The target is an archaeal class I chromate reductase, a flavoprotein.

Target sequence: MENSDIVILGICGSLRKDSYNRVILNAAAESGVEGVKFKFADIGDLPLYNQDLDNNLPEPVKRLKHDIESADALLIVTPEYNRSVPGPLKNAIDWASRPYGKNSFDEKPVAVLGATVGRFVGTALVQYHLRGILAFMNAHLMENPQMFITEVGEKVKDGKLVDEETKEGIKKVVDSLKKWAIRIAIEEDDASEFGL

Starting minibinder sequence: MSFEKLTPAELLFLFIKAVRRALKSKKPEQAIEDLREIARAGGSAEAYRRFLRKQREKHPDMRDFLDEALRLVDEEERRRR

Structure prediction before any mutation:
């Protein structure tokens, strides 16, 4: 029965067709964590956010919000553009937060990953910025494990992640996100006892 | 994979998910067999009842469904004794 799987929605922060961050997201979906099924969001066809449309959402926005709201957890895999969130990803977040009172991230378990070709950053700064954004939106970012993938060009061959250590780290992230989603769902039930 | 290999927390998660889905869709008949299978597989009957009683208070329009779910939890608990 497919209803026994935890559904993780994968979102890639890059629109680039050959992005290494797409490769990392695909590796997460193929990680083999039992009881997990991946779906993928498309953010490339969203218009720029415009508050005038909050009460008449474009169809791609409705699709994105439905995908987020129906998933048990989100995995965001993103490059770091200018030490921060890529424009398309921020745009998707802005759309999915609207209209007021219909924030799709509310109470949503989320993990973030990212990869760089360089040796040092591994998207650490975009992951840090996303923590602030997601906290404001009342999402539940998984804080551990954290993973910062460096030198990703050396870890990919023919569009596939081949580095075994990186694959194992990604599998740990996916497994932990599954457990985080379970913990959050149970904790939300307990919290409702207090009327808070 | 069989529900019987899942941890109590995983079973509670699936139970919560199935109930919330039924409450949102207002289609309780699709959920009853799923809830029975989860309760049959194991986990904490008291945790299932605690969750269901909270939902019964919040959703008076769904009382018949939630009472049926409480009954099936009791039935599956007795079967396992």
């Amino acid at each position: 029965m497919e209803n026994s799987d935890i559904v993780i929605l994968g979102i890639c922060g890059s629109l680039r067709k050959d992005s290494y961050n797409r490769v990392i997201l695909n590796a997460a979906a193929e990680s083999g964590v039992e009881g997990v099924k991946f779906k993928f969001a498309d953010i490339g066809d969203l218009p720029l956010y415009n508050q005038d449309l909050d009460n008449n959402l474009p169809e791609p926005v409705k699709r994105l919000k439905h995908d987020i709201e129906s998933a048990d957890a989100l995995l965001i895999v993103t490059p770091e553009y200018n030490r921060s969130v890529p424009g398309p990803l921020k745009n998707a977040i802005d759309w999915a937060s609207r209209p007021y009172g219909k924030n799709s991230f509310d109470e949503k378990p989320v993990a973030v990953l990212g990869a760089t070709v360089g040796r040092f950053v591994g998207t650490a700064l975009v992951q840090y910025h996303l923590r602030g954004i997601l906290a404001f939106m009342n999402a539940h970012l998984m804080e551990n494990p954290q993973m910062f993938i460096t030198e990703v060009g050396e870890k990919v061959k023919d569009g596939k992640l081949v580095d075994e250590e990186t694959k194992e780290g990604i599998k740990k992230v996916v497994d932990s996100l599954k457990k985080w989603a379970i913990r959050i769902a149970i904790e939300e039930d307990d919290a409702s006892e207090f009327g808070l | 994979m069989s529900f019987e290999k899942l941890t109590p927390a995983e079973l509670l998660f699936l139970f919560i998910k199935a109930v919330r889905r039924a409450l949102k869709s207002k289609k309780p008949e699709q959920a009853i067999e799923d809830l029975r299978e989860i309760a049959r597989a194991g986990g904490s009957a008291e945790a299932y009842r605690r969750f269901l009683r909270k939902q019964r208070e919040k959703h008076p329009d769904m009382r018949d469904f939630l009472d049926e779910a409480l009954r099936l939890v009791d039935e599956e608990e007795r079967r396992r004794r």

All structures and binding changes described here come from computation rather than measurement.

## Design 1

L14F replaces a leucine in the binder's first helix that rests against target Ser4. The predicted affinity conferred by this swap far exceeds that of the starting sequence. The phenylalanine spans target Asn3, Ser4, Asp5 and Ile6, suggesting that a broad ring covers this stretch better than leucine. The binder also shifts, bringing its Pro8 against target Phe194 and giving up some polar contacts. This design becomes the parent sequence.

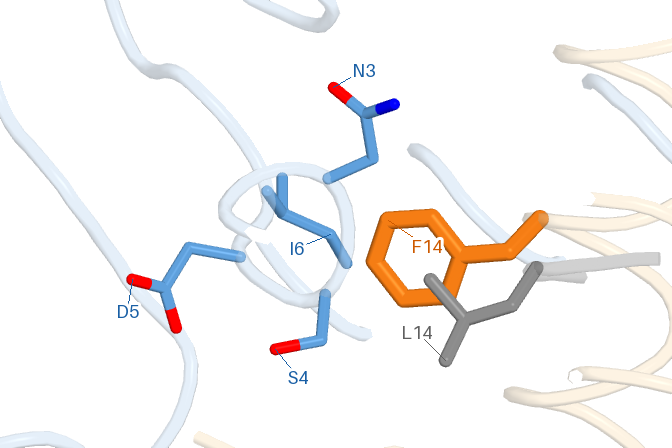
L14F with target Asn3, Ser4, Asp5 and Ile6, showing the old side chain in gray, the new one in orange and target residues in blue. These views use one predicted model apiece and draw its polar contacts as dashes; the text counts only contacts that most of the models share.

## Design 2

R40K alters a second-helix arginine with no consistent target contact. The modelled association is on par with that of the parent sequence, which is retained. Lysine keeps the charge and likewise stays clear of the interface.

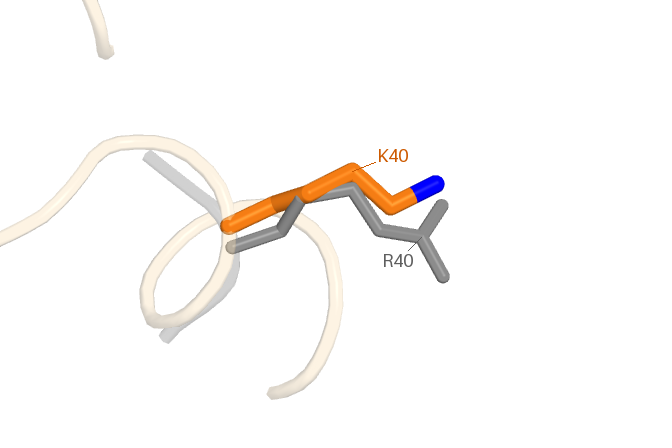
R40K, with no target residue near enough to be drawn.

## Design 3

A9L/L12F/K17R/R50K changes the binder's first and third helices. Ala9 touches target Phe194, and Leu12 meets target Ile186, Asp190 and Phe194. Lys17 forms a salt bridge with target Asp72, as Arg50 does with target Asp190 and Glu193. Predicted affinity following these swaps turns out higher.

Leu9 reaches target Ile182, Ile186, Phe194 and Leu196, while Phe12 keeps its predecessor's partners. Arg17 retains the salt bridge and adds hydrogen bonds to the target backbone at Glu2, Asn3 and Asp5. Lys50 trades its salt bridges for a hydrogen bond to the backbone of target Asp189. Fuller hydrophobic coverage and added hydrogen bonding may both help, though their shares cannot be separated. All these swaps enter the parent sequence.

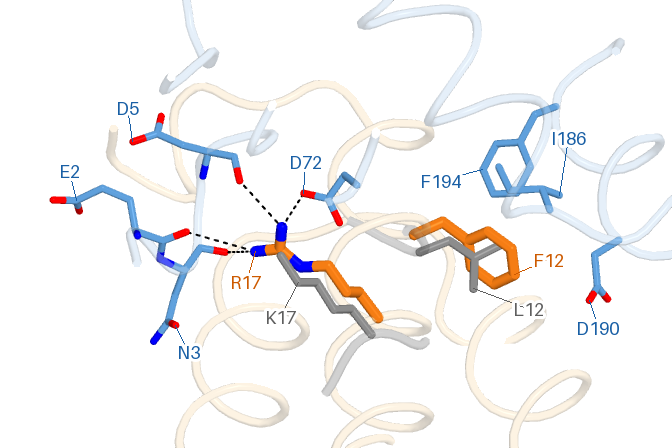
K17R and L12F with target Glu2, Asn3, Asp5, Asp72, Ile186, Asp190 and Phe194.

## Design 4

F13I replaces a first-helix ring lying among target Ile6, Asp72, Ile182 and Ala185. Its predicted affinity trails that of the parent sequence by a wide margin, and the swap is dropped. The binder can no longer be placed reliably. Isoleucine is hydrophobic but shorter and branched near the backbone, so it probably fits this largely nonpolar site poorly.

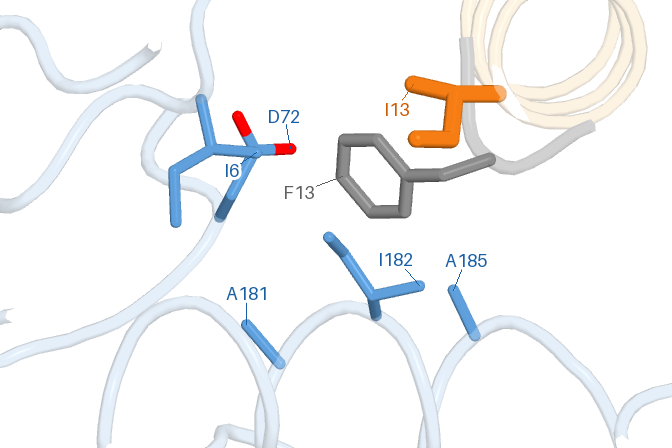
F13I with target Ile6, Asp72, Ala181, Ile182 and Ala185.

## Design 5

In L9E/F14L/I32A/K54R, binder Leu9 starts on the hydrophobic patch around target Ile182 and Phe194, and Phe14 on target Asn3 to Ile6. Binder Ile32 has no lasting contact, while Lys54 pairs with target Glu187, Asp189 and Asp190. The computed association is strongly disfavored relative to the parent sequence, which stands.

Glu9 loses target Phe194 and Leu196 and puts a charge beside target Ile182 and Ile186. Leu14 reaches only target Ser4, and Arg54 misses target Asp189. Weaker nonpolar packing at positions 9 and 14 is a plausible cause.

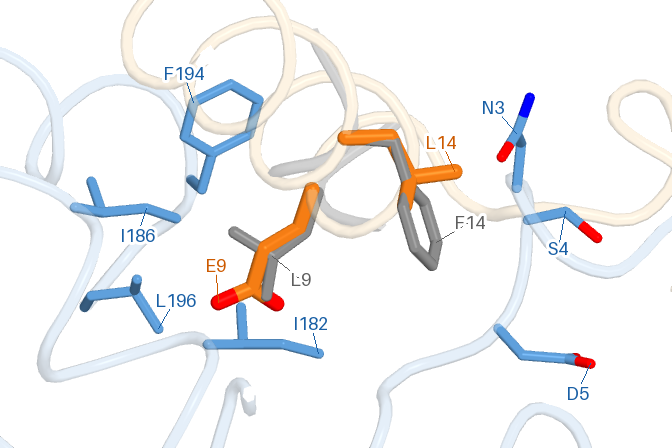
L9E and F14L with target Asn3, Ser4, Asp5, Ile182, Ile186, Phe194 and Leu196.

## Design 6

F3L/F13L/S44D/K50P replaces binder Phe3, which lies against target Asn3 and Ser4, and Phe13, seated between target Ile6 and Ile182. Binder Ser44 grazes target Glu193, and Lys50 bonds to the backbone of target Asp189. Predicted affinity turns out much lower, and the design is discarded.

No dependable binding arrangement emerges. Losing the Phe13 ring is a likely contributor, but proline may also disturb the third helix, and Asp44 adds negative charge near an acidic surface.

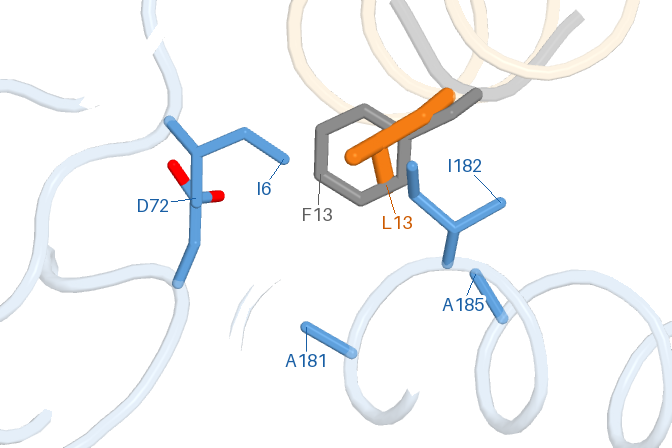
F13L with target Ile6, Asp72, Ala181, Ile182 and Ala185.

## Design 7

F3L/R20Q/D34V/K50Y alters binder Phe3 and Asp34, which both meet target Asn3, the latter through a hydrogen bond. Binder Arg20 and Lys50 bond to the target backbone at Ala185 and Asp189, respectively. The modelled affinity trails that of the parent sequence, so the swaps are not kept.

Leu3 touches only target Ser4, Gln20 disengages, and Val34 merely rests on target Asn3. Tyr50 settles against target Asp190 and Phe194, while binder Leu9 and Phe12 lose hold of that phenylalanine. The tyrosine may compete with them, and the missing hydrogen bonds may add to the cost.

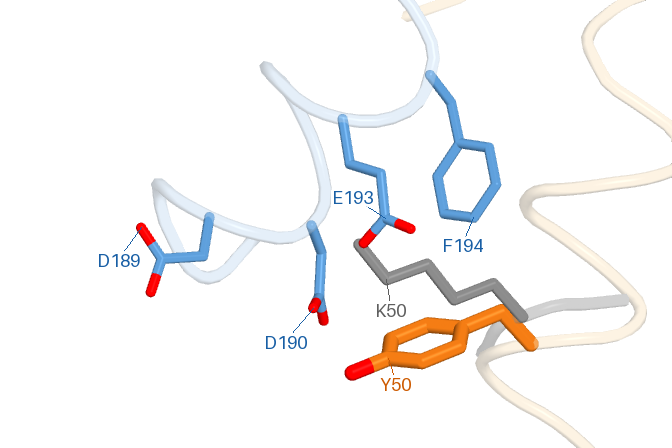
K50Y with target Asp189, Asp190, Glu193 and Phe194.

## Design 8

F13W/F14Y/F51N/K58I changes the neighboring binder rings that flank target Ile6. It also replaces Phe51, in light contact with target Asp190, and Lys58, which pairs with target Glu187. The predicted association is heavily disfavored, and the parent sequence remains.

The binder's placement is uncertain, leaving no new contacts to interpret. Tryptophan may be too bulky for the Phe13 site, but the accompanying swaps prevent a firm assignment.

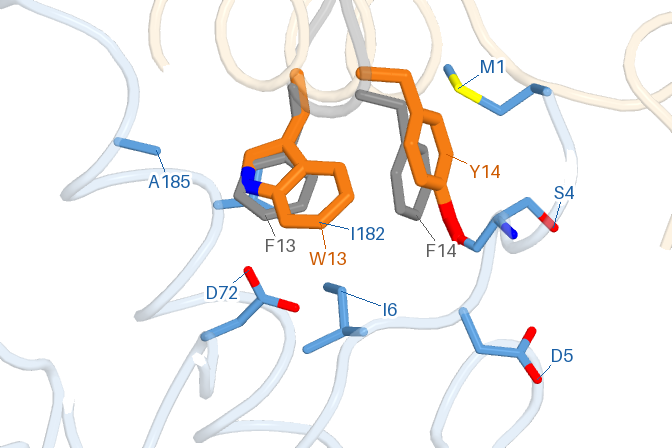
F13W and F14Y with target Met1, Ser4, Asp5, Ile6, Asp72, Ile182 and Ala185.

## Design 9

R20Y replaces the first-helix arginine that hydrogen bonds to the backbone of target Ala185. Computed affinity following this swap turns out far lower, and arginine is retained. Tyrosine loses the bond and only brushes target Glu187. A long, positively charged donor appears to suit this acidic edge, where a rigid, neutral ring finds no equivalent partner.

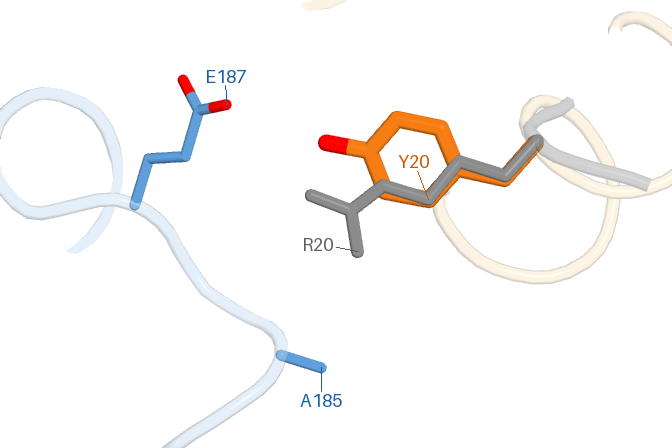
R20Y with target Ala185 and Glu187.

## Design 10

M1N changes the binder's first residue, which lies against target Glu34 and bonds through its backbone to target Ser4. The predicted affinity roughly equals that of the parent sequence, which stays in place. Asn1 preserves the backbone bond and exchanges target Glu34 for a hydrogen bond with target Asp5, apparently an even trade.

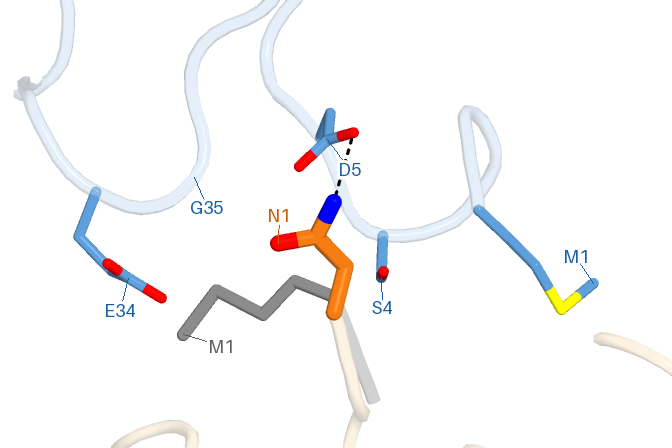
M1N with target Met1, Ser4, Asp5, Glu34 and Gly35.

## Design 11

F3Y/L9A/F14L/K50R involves binder Phe3 and Phe14, both on the target's N-terminal stretch, Leu9 on the hydrophobic patch, and Lys50 at target Asp189. The modelled association is disfavored relative to the parent sequence, and the design is set aside.

Tyr3 and Leu14 each touch only target Ser4, and Ala9 keeps only target Phe194. Arg50 regains salt bridges with target Asp190 and Glu193, but these seemingly fail to offset the reduced packing.

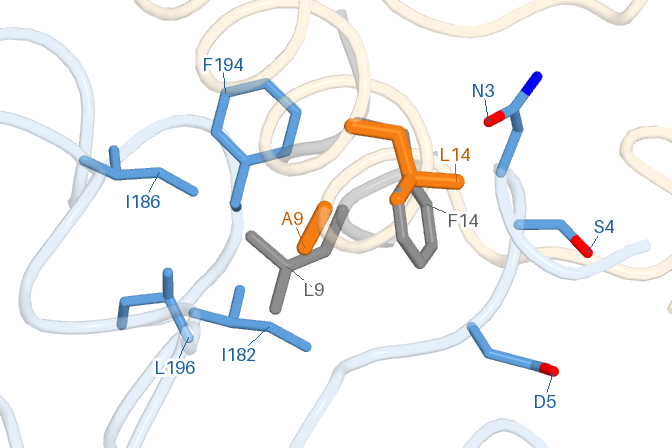
L9A and F14L with target Asn3, Ser4, Asp5, Ile182, Ile186, Phe194 and Leu196.

## Design 12

I16L/R17Y/A47F/K54Q replaces binder Ile16, against target Ala185 and Ile186, and Arg17, which links target Asp72 with the target's N-terminal backbone. Binder Ala47 touches target Phe194, and Lys54 pairs with the acidic loop around target Asp189. Predicted affinity turns out much lower, leaving the parent sequence unchanged.

The complex has no well-defined geometry. Removing positive charges that face target carboxylates could explain this, as could crowding by the new ring at position 47.

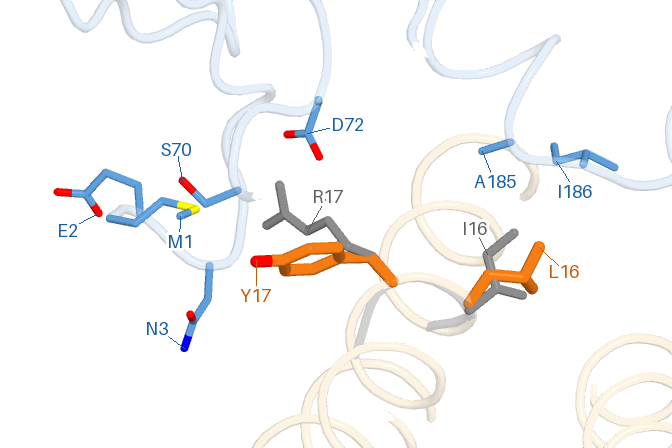
R17Y and I16L, laid onto the parent sequence's pose, with target Met1, Glu2, Asn3, Ser70, Asp72, Ala185 and Ile186.

## Design 13

F14L alone replaces the binder ring spanning target Asn3 to Ile6. Its predicted affinity trails that of the parent sequence, and phenylalanine stays. Leucine contacts only target Ser4, and binder Phe3 loses target Asn3. Together with design 1, this isolates the value of Phe14, which may also help position Phe3.

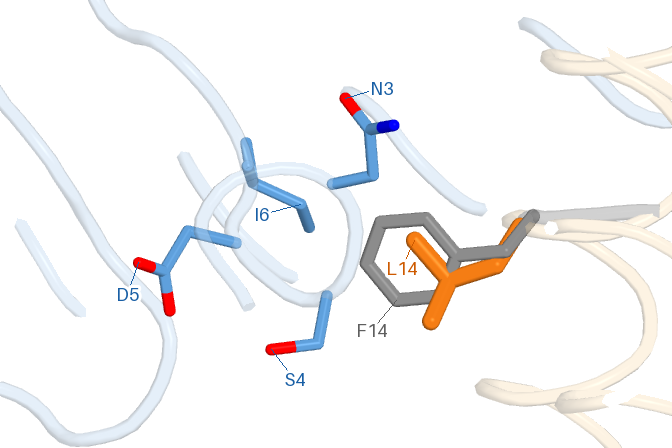
F14L with target Asn3, Ser4, Asp5 and Ile6.

## Design 14

S2E/F14L/F51P/K58G combines the same ring replacement with swaps at binder Ser2 and Phe51, which skim target Ser4 and Asp190, respectively, and at Lys58, the partner of target Glu187. The computed association is strongly disfavored, and none is carried forward.

Glu2 bonds to the backbone of target Met1, but Leu14 again reaches only target Ser4, and Pro51 and Gly58 make no stable contact. The decline exceeds that of F14L alone, perhaps because proline and glycine weaken the third helix and the Lys58 salt bridge disappears.

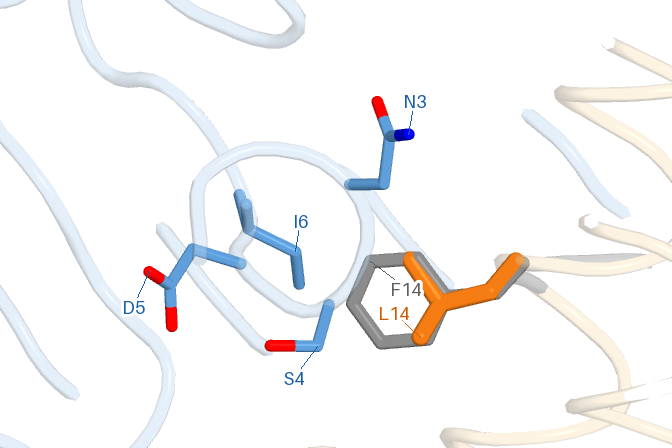
F14L with target Asn3, Ser4, Asp5 and Ile6.

## Design 15

S2T changes a binder loop residue in marginal contact with target Ser4. Predicted affinity turns out essentially unchanged, and the parent sequence is kept. Threonine sits just as loosely, its extra methyl group apparently finding nothing to engage.

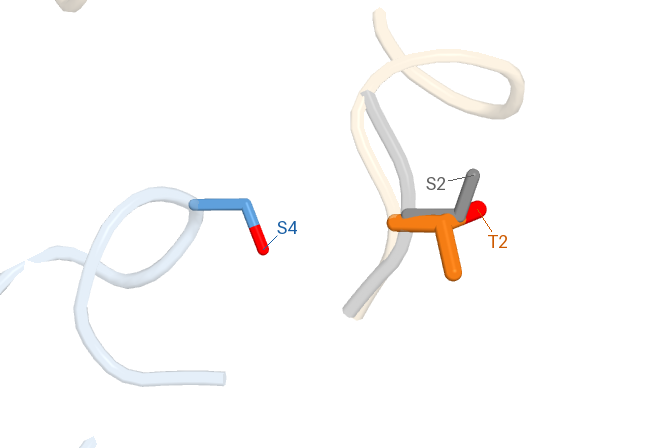
S2T with target Ser4.

## Design 16

M1L/F14Y/K24E/K58R alters binder Met1, beside target Ser4 and Glu34, and Phe14, across target Asn3 to Ile6. Binder Lys24 grazes target Glu69, and Lys58 pairs with target Glu187. The modelled affinity falls far short of that of the parent sequence, and the design is dropped.

Leu1 and Arg58 preserve their contacts, while Glu24 has none. Tyr14 loses target Asn3 but hydrogen bonds to the backbone of target Ser4 and Ile6. These contacts do not explain so large a decline. Burying the hydroxyl or reversing the charge near target Glu69 may be costly.

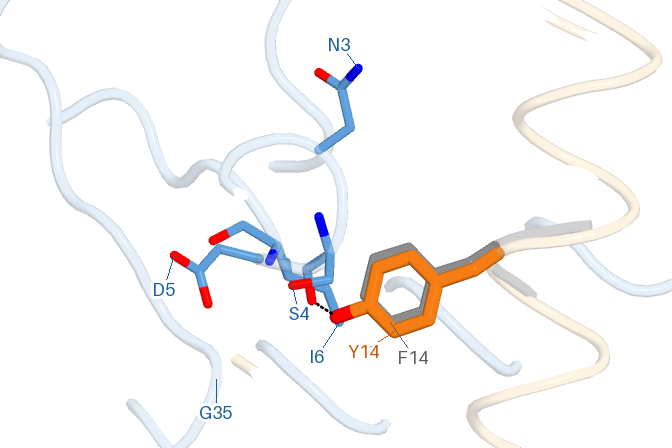
F14Y with target Asn3, Ser4, Asp5, Ile6 and Gly35.

## Design 17

F3Y/Q30D/D34E/K54R changes binder Phe3, against target Asn3 and Ser4, and Gln30, which has no consistent contact. Binder Asp34 hydrogen bonds to target Asn3, and Lys54 pairs with target Glu187, Asp189 and Asp190. The predicted association is favored over that of the parent sequence, and this design takes its place.

Tyr3 adds a hydrogen bond to the backbone of target Asn3, and Arg54 keeps the salt bridges while also lying against target Asp189. Glu34 touches target Asn3 without a hydrogen bond, and Asp30 stays clear. Tyr3 and Arg54 are plausible contributors, but neither is tested alone. Their earlier appearances, in designs 11 and 5, coincide with reduced packing at positions 9 and 14.

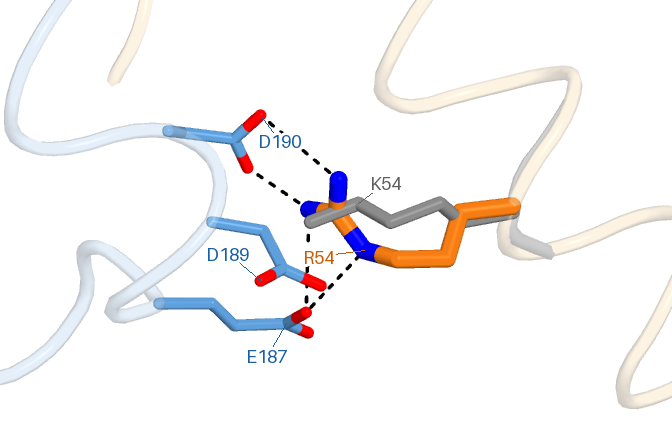
K54R with target Glu187, Asp189 and Asp190.

## Design 18

F51R replaces a third-helix ring that lightly touches target Glu187 and Asp190. Computed affinity turns out lower, and the parent sequence stands. Arg51 forms salt bridges with both residues, but binder Arg20 loses target Ala185 and Glu187, and binder Ile16 loses target Ile186. The new arginine may compete for Glu187 at the expense of the first helix.

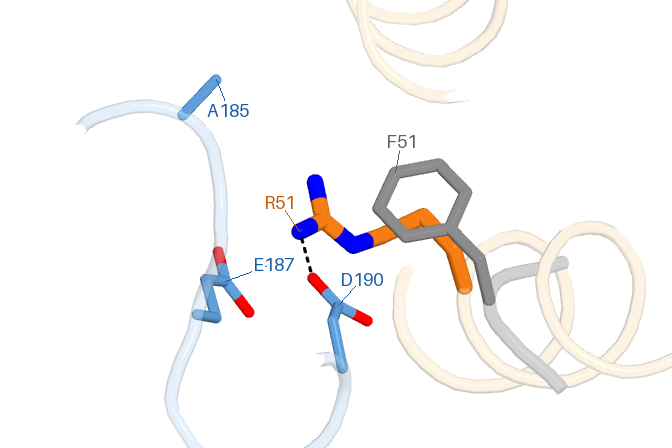
F51R with target Ala185, Glu187 and Asp190.

## Final sequence and interface preferences

Design 17 is the best overall, with a confidently modelled interface and predicted binding far stronger than at the start. It carries F3Y/A9L/L12F/L14F/K17R/Q30D/D34E/R50K/K54R.

Final sequence: MSYEKLTPLELFFFFIRAVRRALKSKKPEDAIEELREIARAGGSAEAYRKFLRRQREKHPDMRDFLDEALRLVDEEERRRR

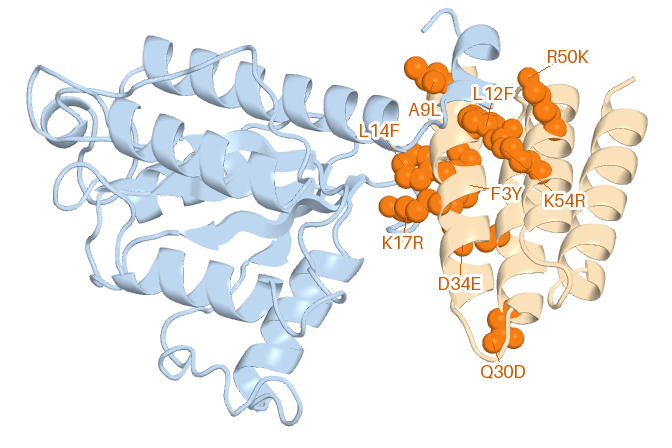
The final complex, with the target in pale blue, the binder in pale orange and side chains that differ from the start as orange spheres.

The predictions favor a hydrophobic face on the binder's first helix. Single swaps support Phe13, between target Ile6 and Ile182, and Phe14, across target Asn3 to Ile6. Binder Leu9, Phe12 and Ile16 extend this face over target Ile186 and its surroundings, though their support comes from combined swaps.

Around that face, the predictions favor long, positive side chains: binder Arg17 at target Asp72, Arg20 at target Ala185 and Glu187, and Lys50, Arg54 and Lys58 along the target's acidic loop. Of these, only Arg20 is tested alone. Binder Glu10 pairs with target Lys178, and Tyr3 suits the target's N-terminal backbone. Positions 1, 2 and 40 tolerate the modest swaps tried.

The predictions disfavor aliphatic replacements at binder positions 13 and 14, tyrosine at 20, and arginine at 51, where new salt bridges come at the expense of existing contacts. With less certainty, they also argue against a small or charged residue at position 9, a larger ring at 13, tyrosine at 14 and proline in the third helix.